Scientist: The binder covers a stretch of beta sheet and adjoining loops on a ribosomal subunit interface protein from Chitinophagales.

The target sequence is MDIIIQSLGFKASDHLEGYIREKLGKLNPSEHVIRANVMLFQGPNRSTPNDYCEIRLEVPGNDHFVKEQSTQFEQSVDSAVNKLQQMLRKQKEKQVDHFQGRHN

The starting nanobody, numbered sequentially along its chain, is QVQLQESGGGLVQAGGSLRLSCAASGSVRRIYATDWDRQAPGKQRELVATIMSFGITEYADSVKGRFTISRDNAKNTVYLQMNSLKPEDTAVYYCNALIILTNGNARWYWGQGTQVTVSS

Modelled complex:
């Protein structure tokens, strides 16, 4: 899996980039992920949950998109990766159901 | 330099529709993200709708099913279609956008606001 990380309007720390790569690495063993495009940015209002993570996950046949926001980028990344993992599980279950549904 | 300009506000009767536009001009490569906020007299500014570069949209509960955010990347413009308008939608509407500049830098820009008034 190729991982592309971009931060808009700030510089992400090496720790944050390492954290993102580690969390996305947990997706690789379970699915055929081609690429993850990660966009990090802060919203215009720092008085709300304002650390955004938007991910486009490229998988054979379909792309998955997630957006999360929290008070810290690491939390937004955790939530985004968790949602992506759920999306990948649902896609796998659909493929199994389609195969089993052909019994008749 | 970059400017955001809202347009499309005005006076409309309850149940009517308006389409707001937020156009970015100047050294704009593209709009990455846009928020529409609103502020009614005596109330705090609230988020109404957001659209992200990958197309993810979110809406405030009070406008779900009535408002639709969309974009035209060729025109550097984001729209807010407001249907089934209610008197409580009366507010000044602001666009805020994270814009990628032609030099590759990215910054938030703010519009001046457009008045929407919904009469009963």

Colleague: All structures and binding effects here are computed, not measured. The binder's CDR2 lies across target M39, F41, E54 and F65 through K67, while CDR3 covers L8 and the stretch from F41 to P44. Each mutant is compared with the incumbent, the best design so far.

Scientist: Does R29K with D35E weaken or strengthen the predicted association?

Colleague: It strengthens it, so both replacements carry forward. Binder position 29 in CDR1 has no steady contact either way. D35 only grazes target P44, whereas the longer E35 rests against it. That reach may help, but neither replacement is tested alone.

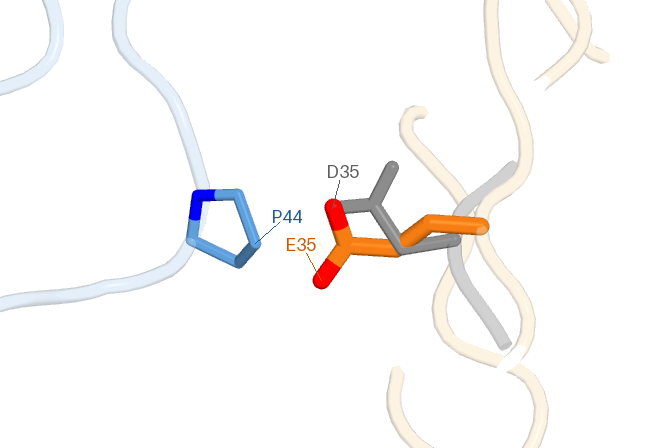
D35E near target P44, with the old side chain gray, the new one orange and target residues blue. In every panel, a dashed line is a polar contact in that particular model; the text counts only contacts that most of the models share.

Scientist: Is I56Q with E58D better, worse or a tie?

Colleague: Worse, in the prediction. In CDR2, I56 packs against target E54, F65, V66 and K67; polar glutamine keeps only F65. Binder F54 also loses target I55. D58 preserves the salt bridge to target K67, so I suspect the lost packing.

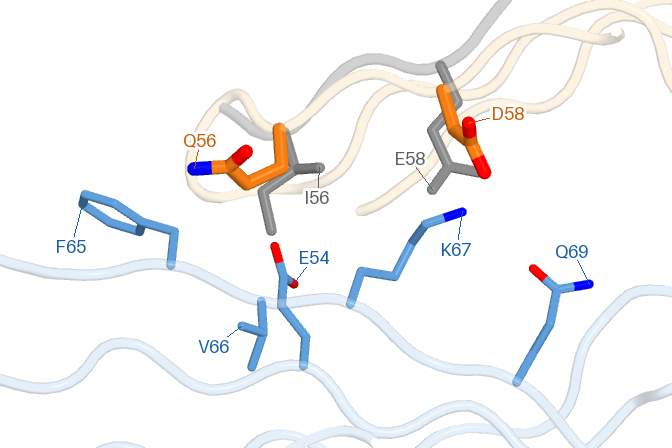
I56Q and E58D beside target E54, F65, V66 and K67.

Scientist: Might E58Y be expected to bind more poorly?

Colleague: Yes, poorer binding is expected. Tyrosine lies against target K67 but cannot form glutamate's salt bridge. Binder E35 gains a hydrogen bond to target Y52, which apparently does not make up for the lost charge pairing.

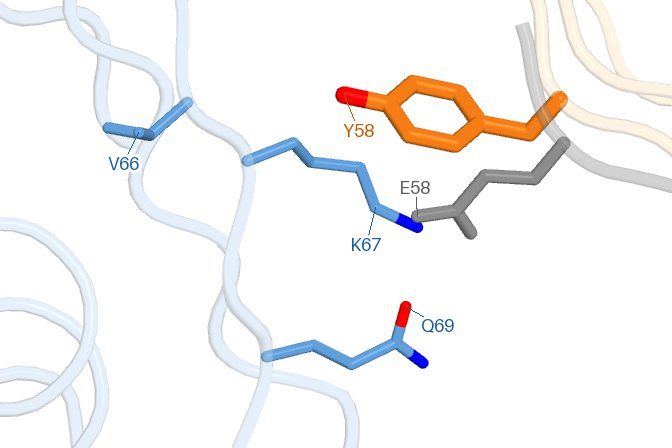
E58Y beside target V66, K67 and Q69.

Scientist: True or false: F54L binds less tightly than the incumbent.

Colleague: True, as modelled. Binder F54 in CDR2 spans target M39, E54, I55, R56 and F65, with a backbone hydrogen bond to E54. Leucine loses M39, I55 and that bond, although binder E35 again bonds to target Y52. Hydrophobicity without the broad ring seems insufficient.

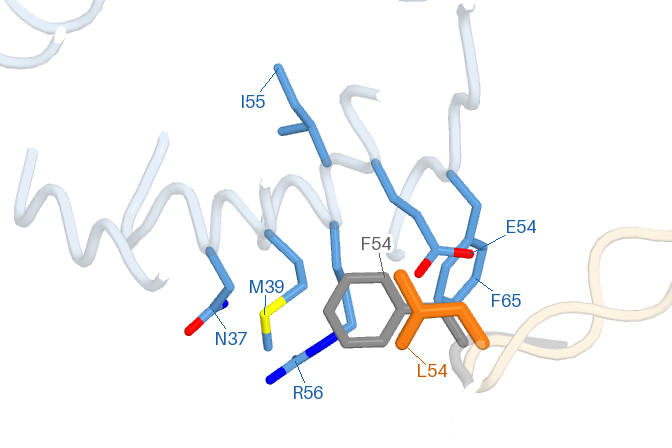
F54L among target M39, E54, I55, R56 and F65.

Scientist: Is F54N favourable or unfavourable for binding?

Colleague: Strongly unfavourable, by prediction. No reliable bound arrangement emerges, so I cannot describe new contacts. A small polar amide is plausibly a poor substitute for the ring.

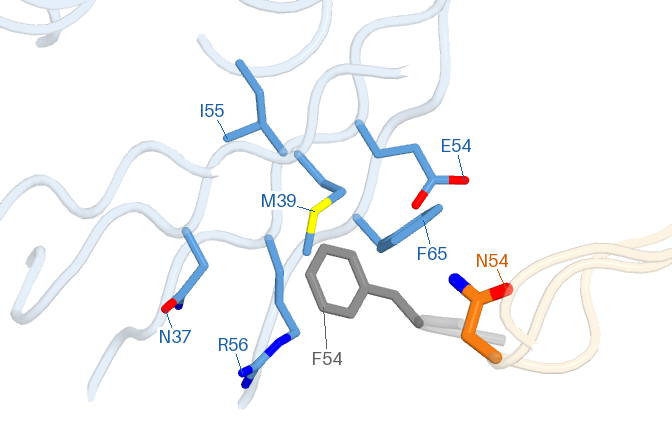
F54N with target M39, E54, R56 and F65.

Scientist: Is F54T with E58G tolerated without loss of affinity?

Colleague: No, predicted affinity falls. Threonine hydrogen-bonds to target E54 but packs only against F65, and glycine gives up the K67 salt bridge. Binder A33 gains target F41, and E35 bonds to target Y52. Either replacement, or both, could explain the decline.

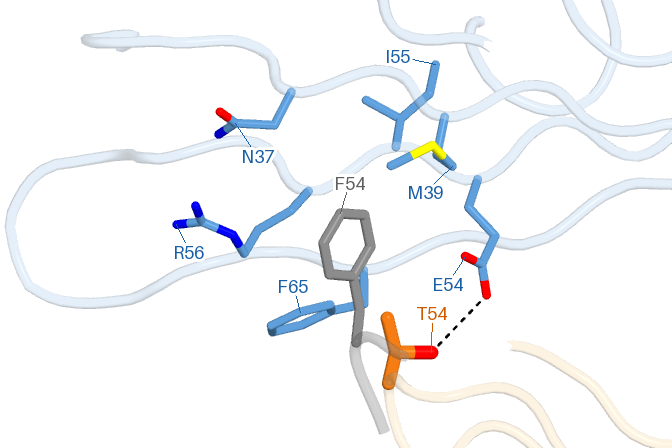
F54T with target M39, E54, R56 and F65.

Scientist: Does Y32V with F54K weaken or strengthen the association?

Colleague: It greatly weakens predicted binding, leaving no trustworthy pose. In CDR1, Y32 covers target L8, M39 and F41 and hydrogen-bonds to E54. Two aromatic rings go at once, and lysine might be repelled by target R56, but their effects cannot be separated.

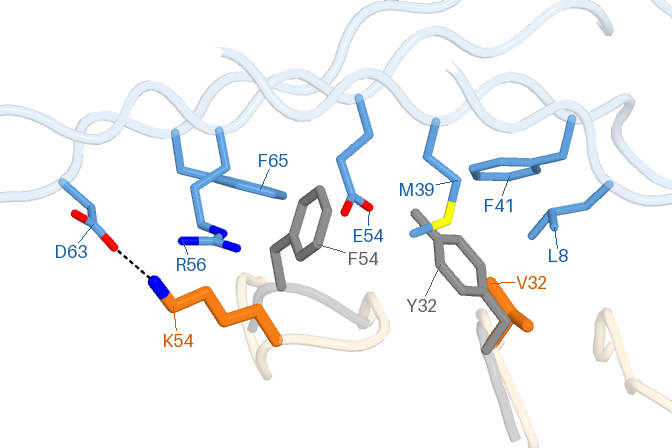
F54K and Y32V with target L8, M39, F41, E54, R56 and F65.

Scientist: How would you tag I56F: better, worse or tie?

Colleague: Its predicted binding is worse. Of isoleucine's partners, phenylalanine retains only target K67, losing E54, F65 and V66. This site seems to need a compact, branched shape more than extra hydrophobic bulk.

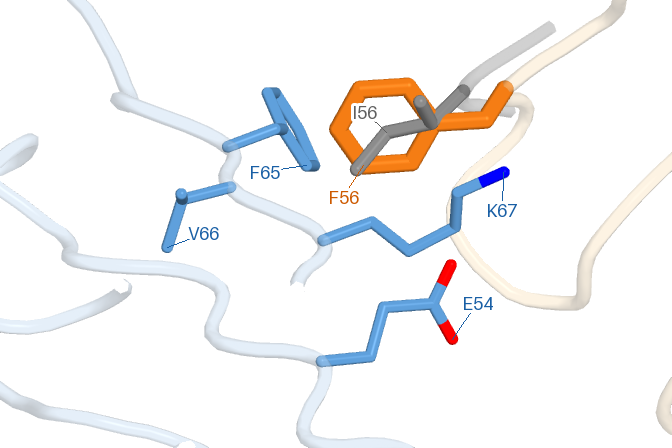
I56F beside target E54, F65, V66 and K67.

Scientist: Might I56P with L98Y bind more poorly?

Colleague: Yes, that is the expectation. Proline retains only target F65. In CDR3, Y98 keeps leucine's contacts with target L8 and F41 and adds a hydrogen bond to the L8 backbone. Binder S53 gains packing on target M39 and hydrogen bonds to E54, but binder Y32 loses F41 and its E54 bond, and E35 loses P44. The changes are too widespread to blame on one replacement.

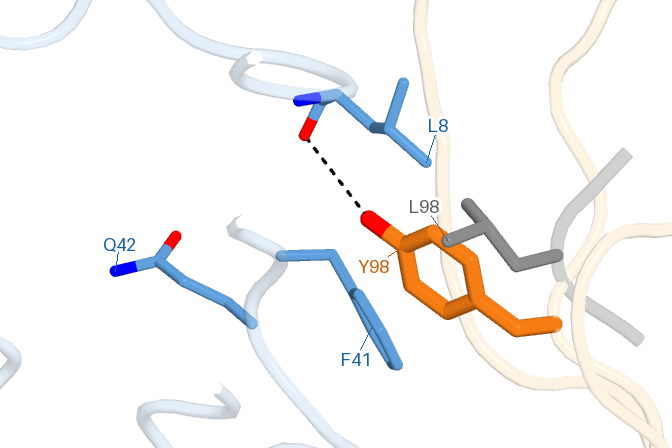
L98Y beside target L8, F41 and Q42.

Scientist: True or false: S53P binds less tightly than the incumbent.

Colleague: False; it is predicted to bind more tightly and becomes the incumbent. Serine in CDR2 hardly reaches target E54, while proline sits against M39 and F41. Binder A33 gains target F41 and binder F54 gains N37, though Y32 loses F41 and its E54 bond. Proline's nonpolar ring probably suits this patch and may stiffen the loop.

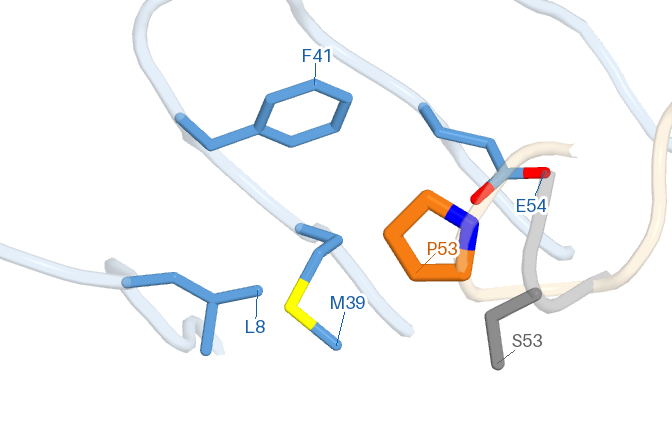
S53P with target L8, M39, F41 and E54.

Scientist: Is L98F favourable or unfavourable?

Colleague: It is computed to be unfavourable. Phenylalanine touches target L8 and F41 as leucine does, but binder A106 loses L8. The larger ring may crowd its CDR3 neighbours.

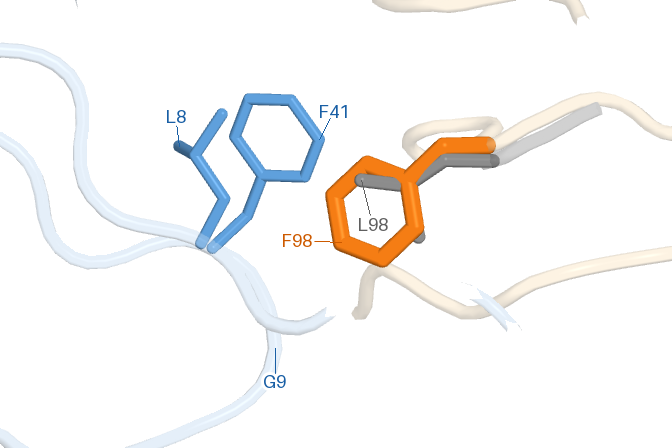
L98F beside target L8, G9 and F41.

Scientist: Is M52V tolerated without loss of affinity?

Colleague: No, modelled affinity drops. Binder M52 in CDR2 reaches target F41, Y52, E54 and K67. Valine misses Y52, suggesting that methionine's length matters.

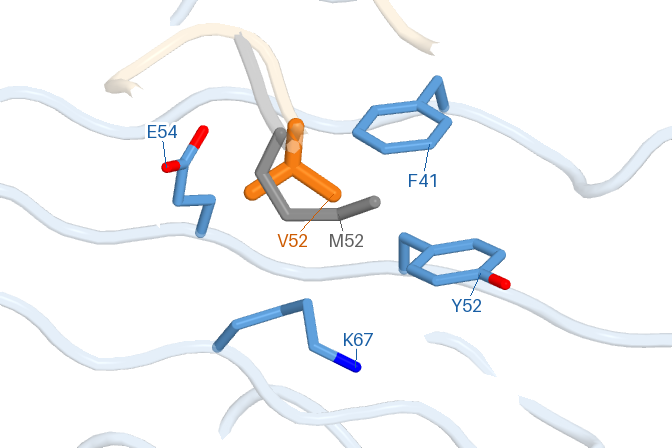
M52V among target F41, Y52, E54 and K67.

Scientist: Does E58D alone weaken or strengthen the association?

Colleague: Neither, in the prediction, so the incumbent keeps E58. The shorter aspartate still forms the salt bridge with target K67. That points to I56Q as the liability in the earlier pair, although the background now includes P53.

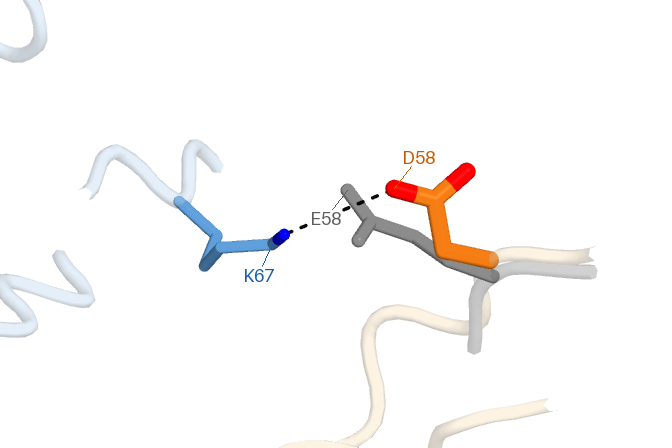
E58D beside target K67.

Scientist: Better, worse or tie for W108F?

Colleague: Far worse, as predicted. Tryptophan in CDR3 covers target F41, G43 and P44 and hydrogen-bonds to the Q42 backbone. Phenylalanine, smaller and lacking the ring NH, loses both F41 and that bond, which probably explains the drop.

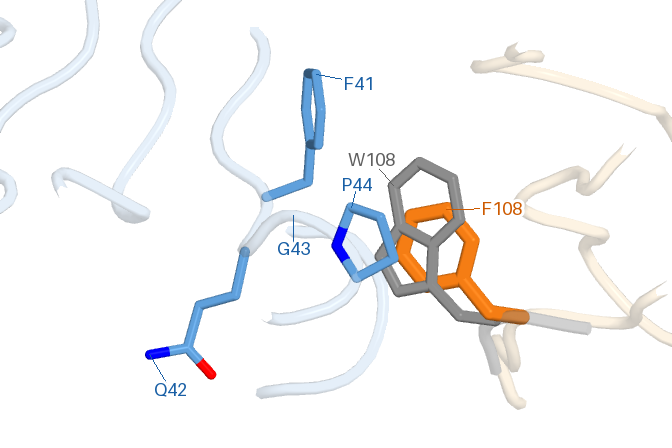
W108F beside target F41, Q42, G43 and P44.

Scientist: Might I100V be expected to bind more poorly?

Colleague: No, it should bind better, and it carries forward. Both side chains in CDR3 merely brush target L8, so the contacts do not explain the gain.

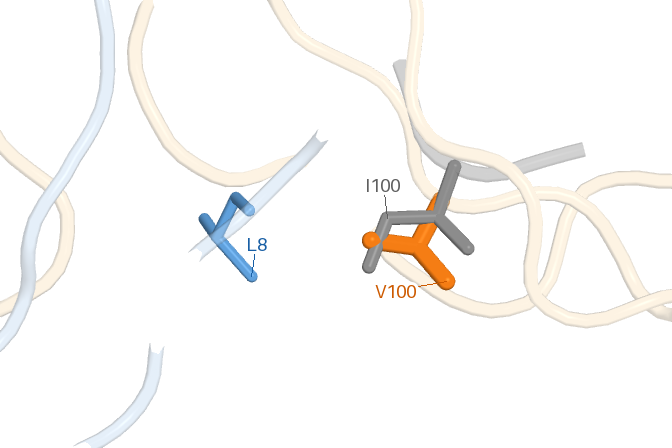
I100V near target L8.

Scientist: True or false: F54S binds less tightly than the incumbent.

Colleague: True, and the predicted loss is large. The incumbent's ring now contacts target N37, V38, M39, E54, I55, R56 and F65. With serine, no dependable pose emerges, presumably because it is too small and polar to cover that surface.

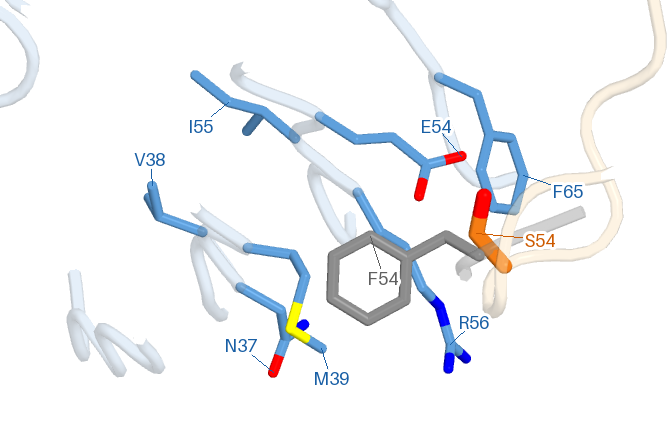
F54S laid onto the earlier design's pose, with target N37, V38, M39, E54, I55, R56 and F65.

Scientist: Which design is best overall?

Colleague: The one combining R29K, D35E, S53P and I100V. It is predicted to bind far better than the start, with a confidently modelled interface.

Its sequence is QVQLQESGGGLVQAGGSLRLSCAASGSVKRIYATEWDRQAPGKQRELVATIMPFGITEYADSVKGRFTISRDNAKNTVYLQMNSLKPEDTAVYYCNALIVLTNGNARWYWGQGTQVTVSS

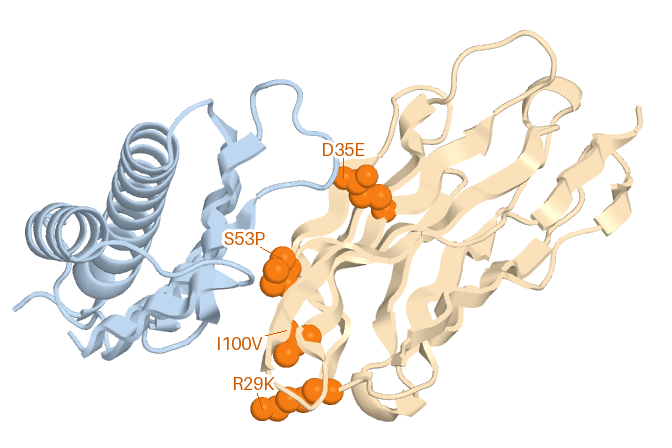
The whole final complex, target pale blue and binder pale orange, with side chains that differ from the start as orange spheres.

Scientist: What does this target want from a binder?

Colleague: The predictions favor closely fitted hydrophobic cover, led by two aromatics: binder F54 across the sheet around target E54, and W108 over target F41 to P44, donating a backbone hydrogen bond to Q42. Around them, they favor a long methionine at binder position 52, proline at 53 against target M39 and F41, branched isoleucine at 56, and leucine at 98 against target L8 and F41. Either acid serves at binder position 58, facing target K67. Binder Y32 covers target L8 and M39, though it is never changed alone. At binder positions, avoid shrinking 52 or 108, giving up the ring at 54, putting phenylalanine at 56 or 98, or removing the charge at 58.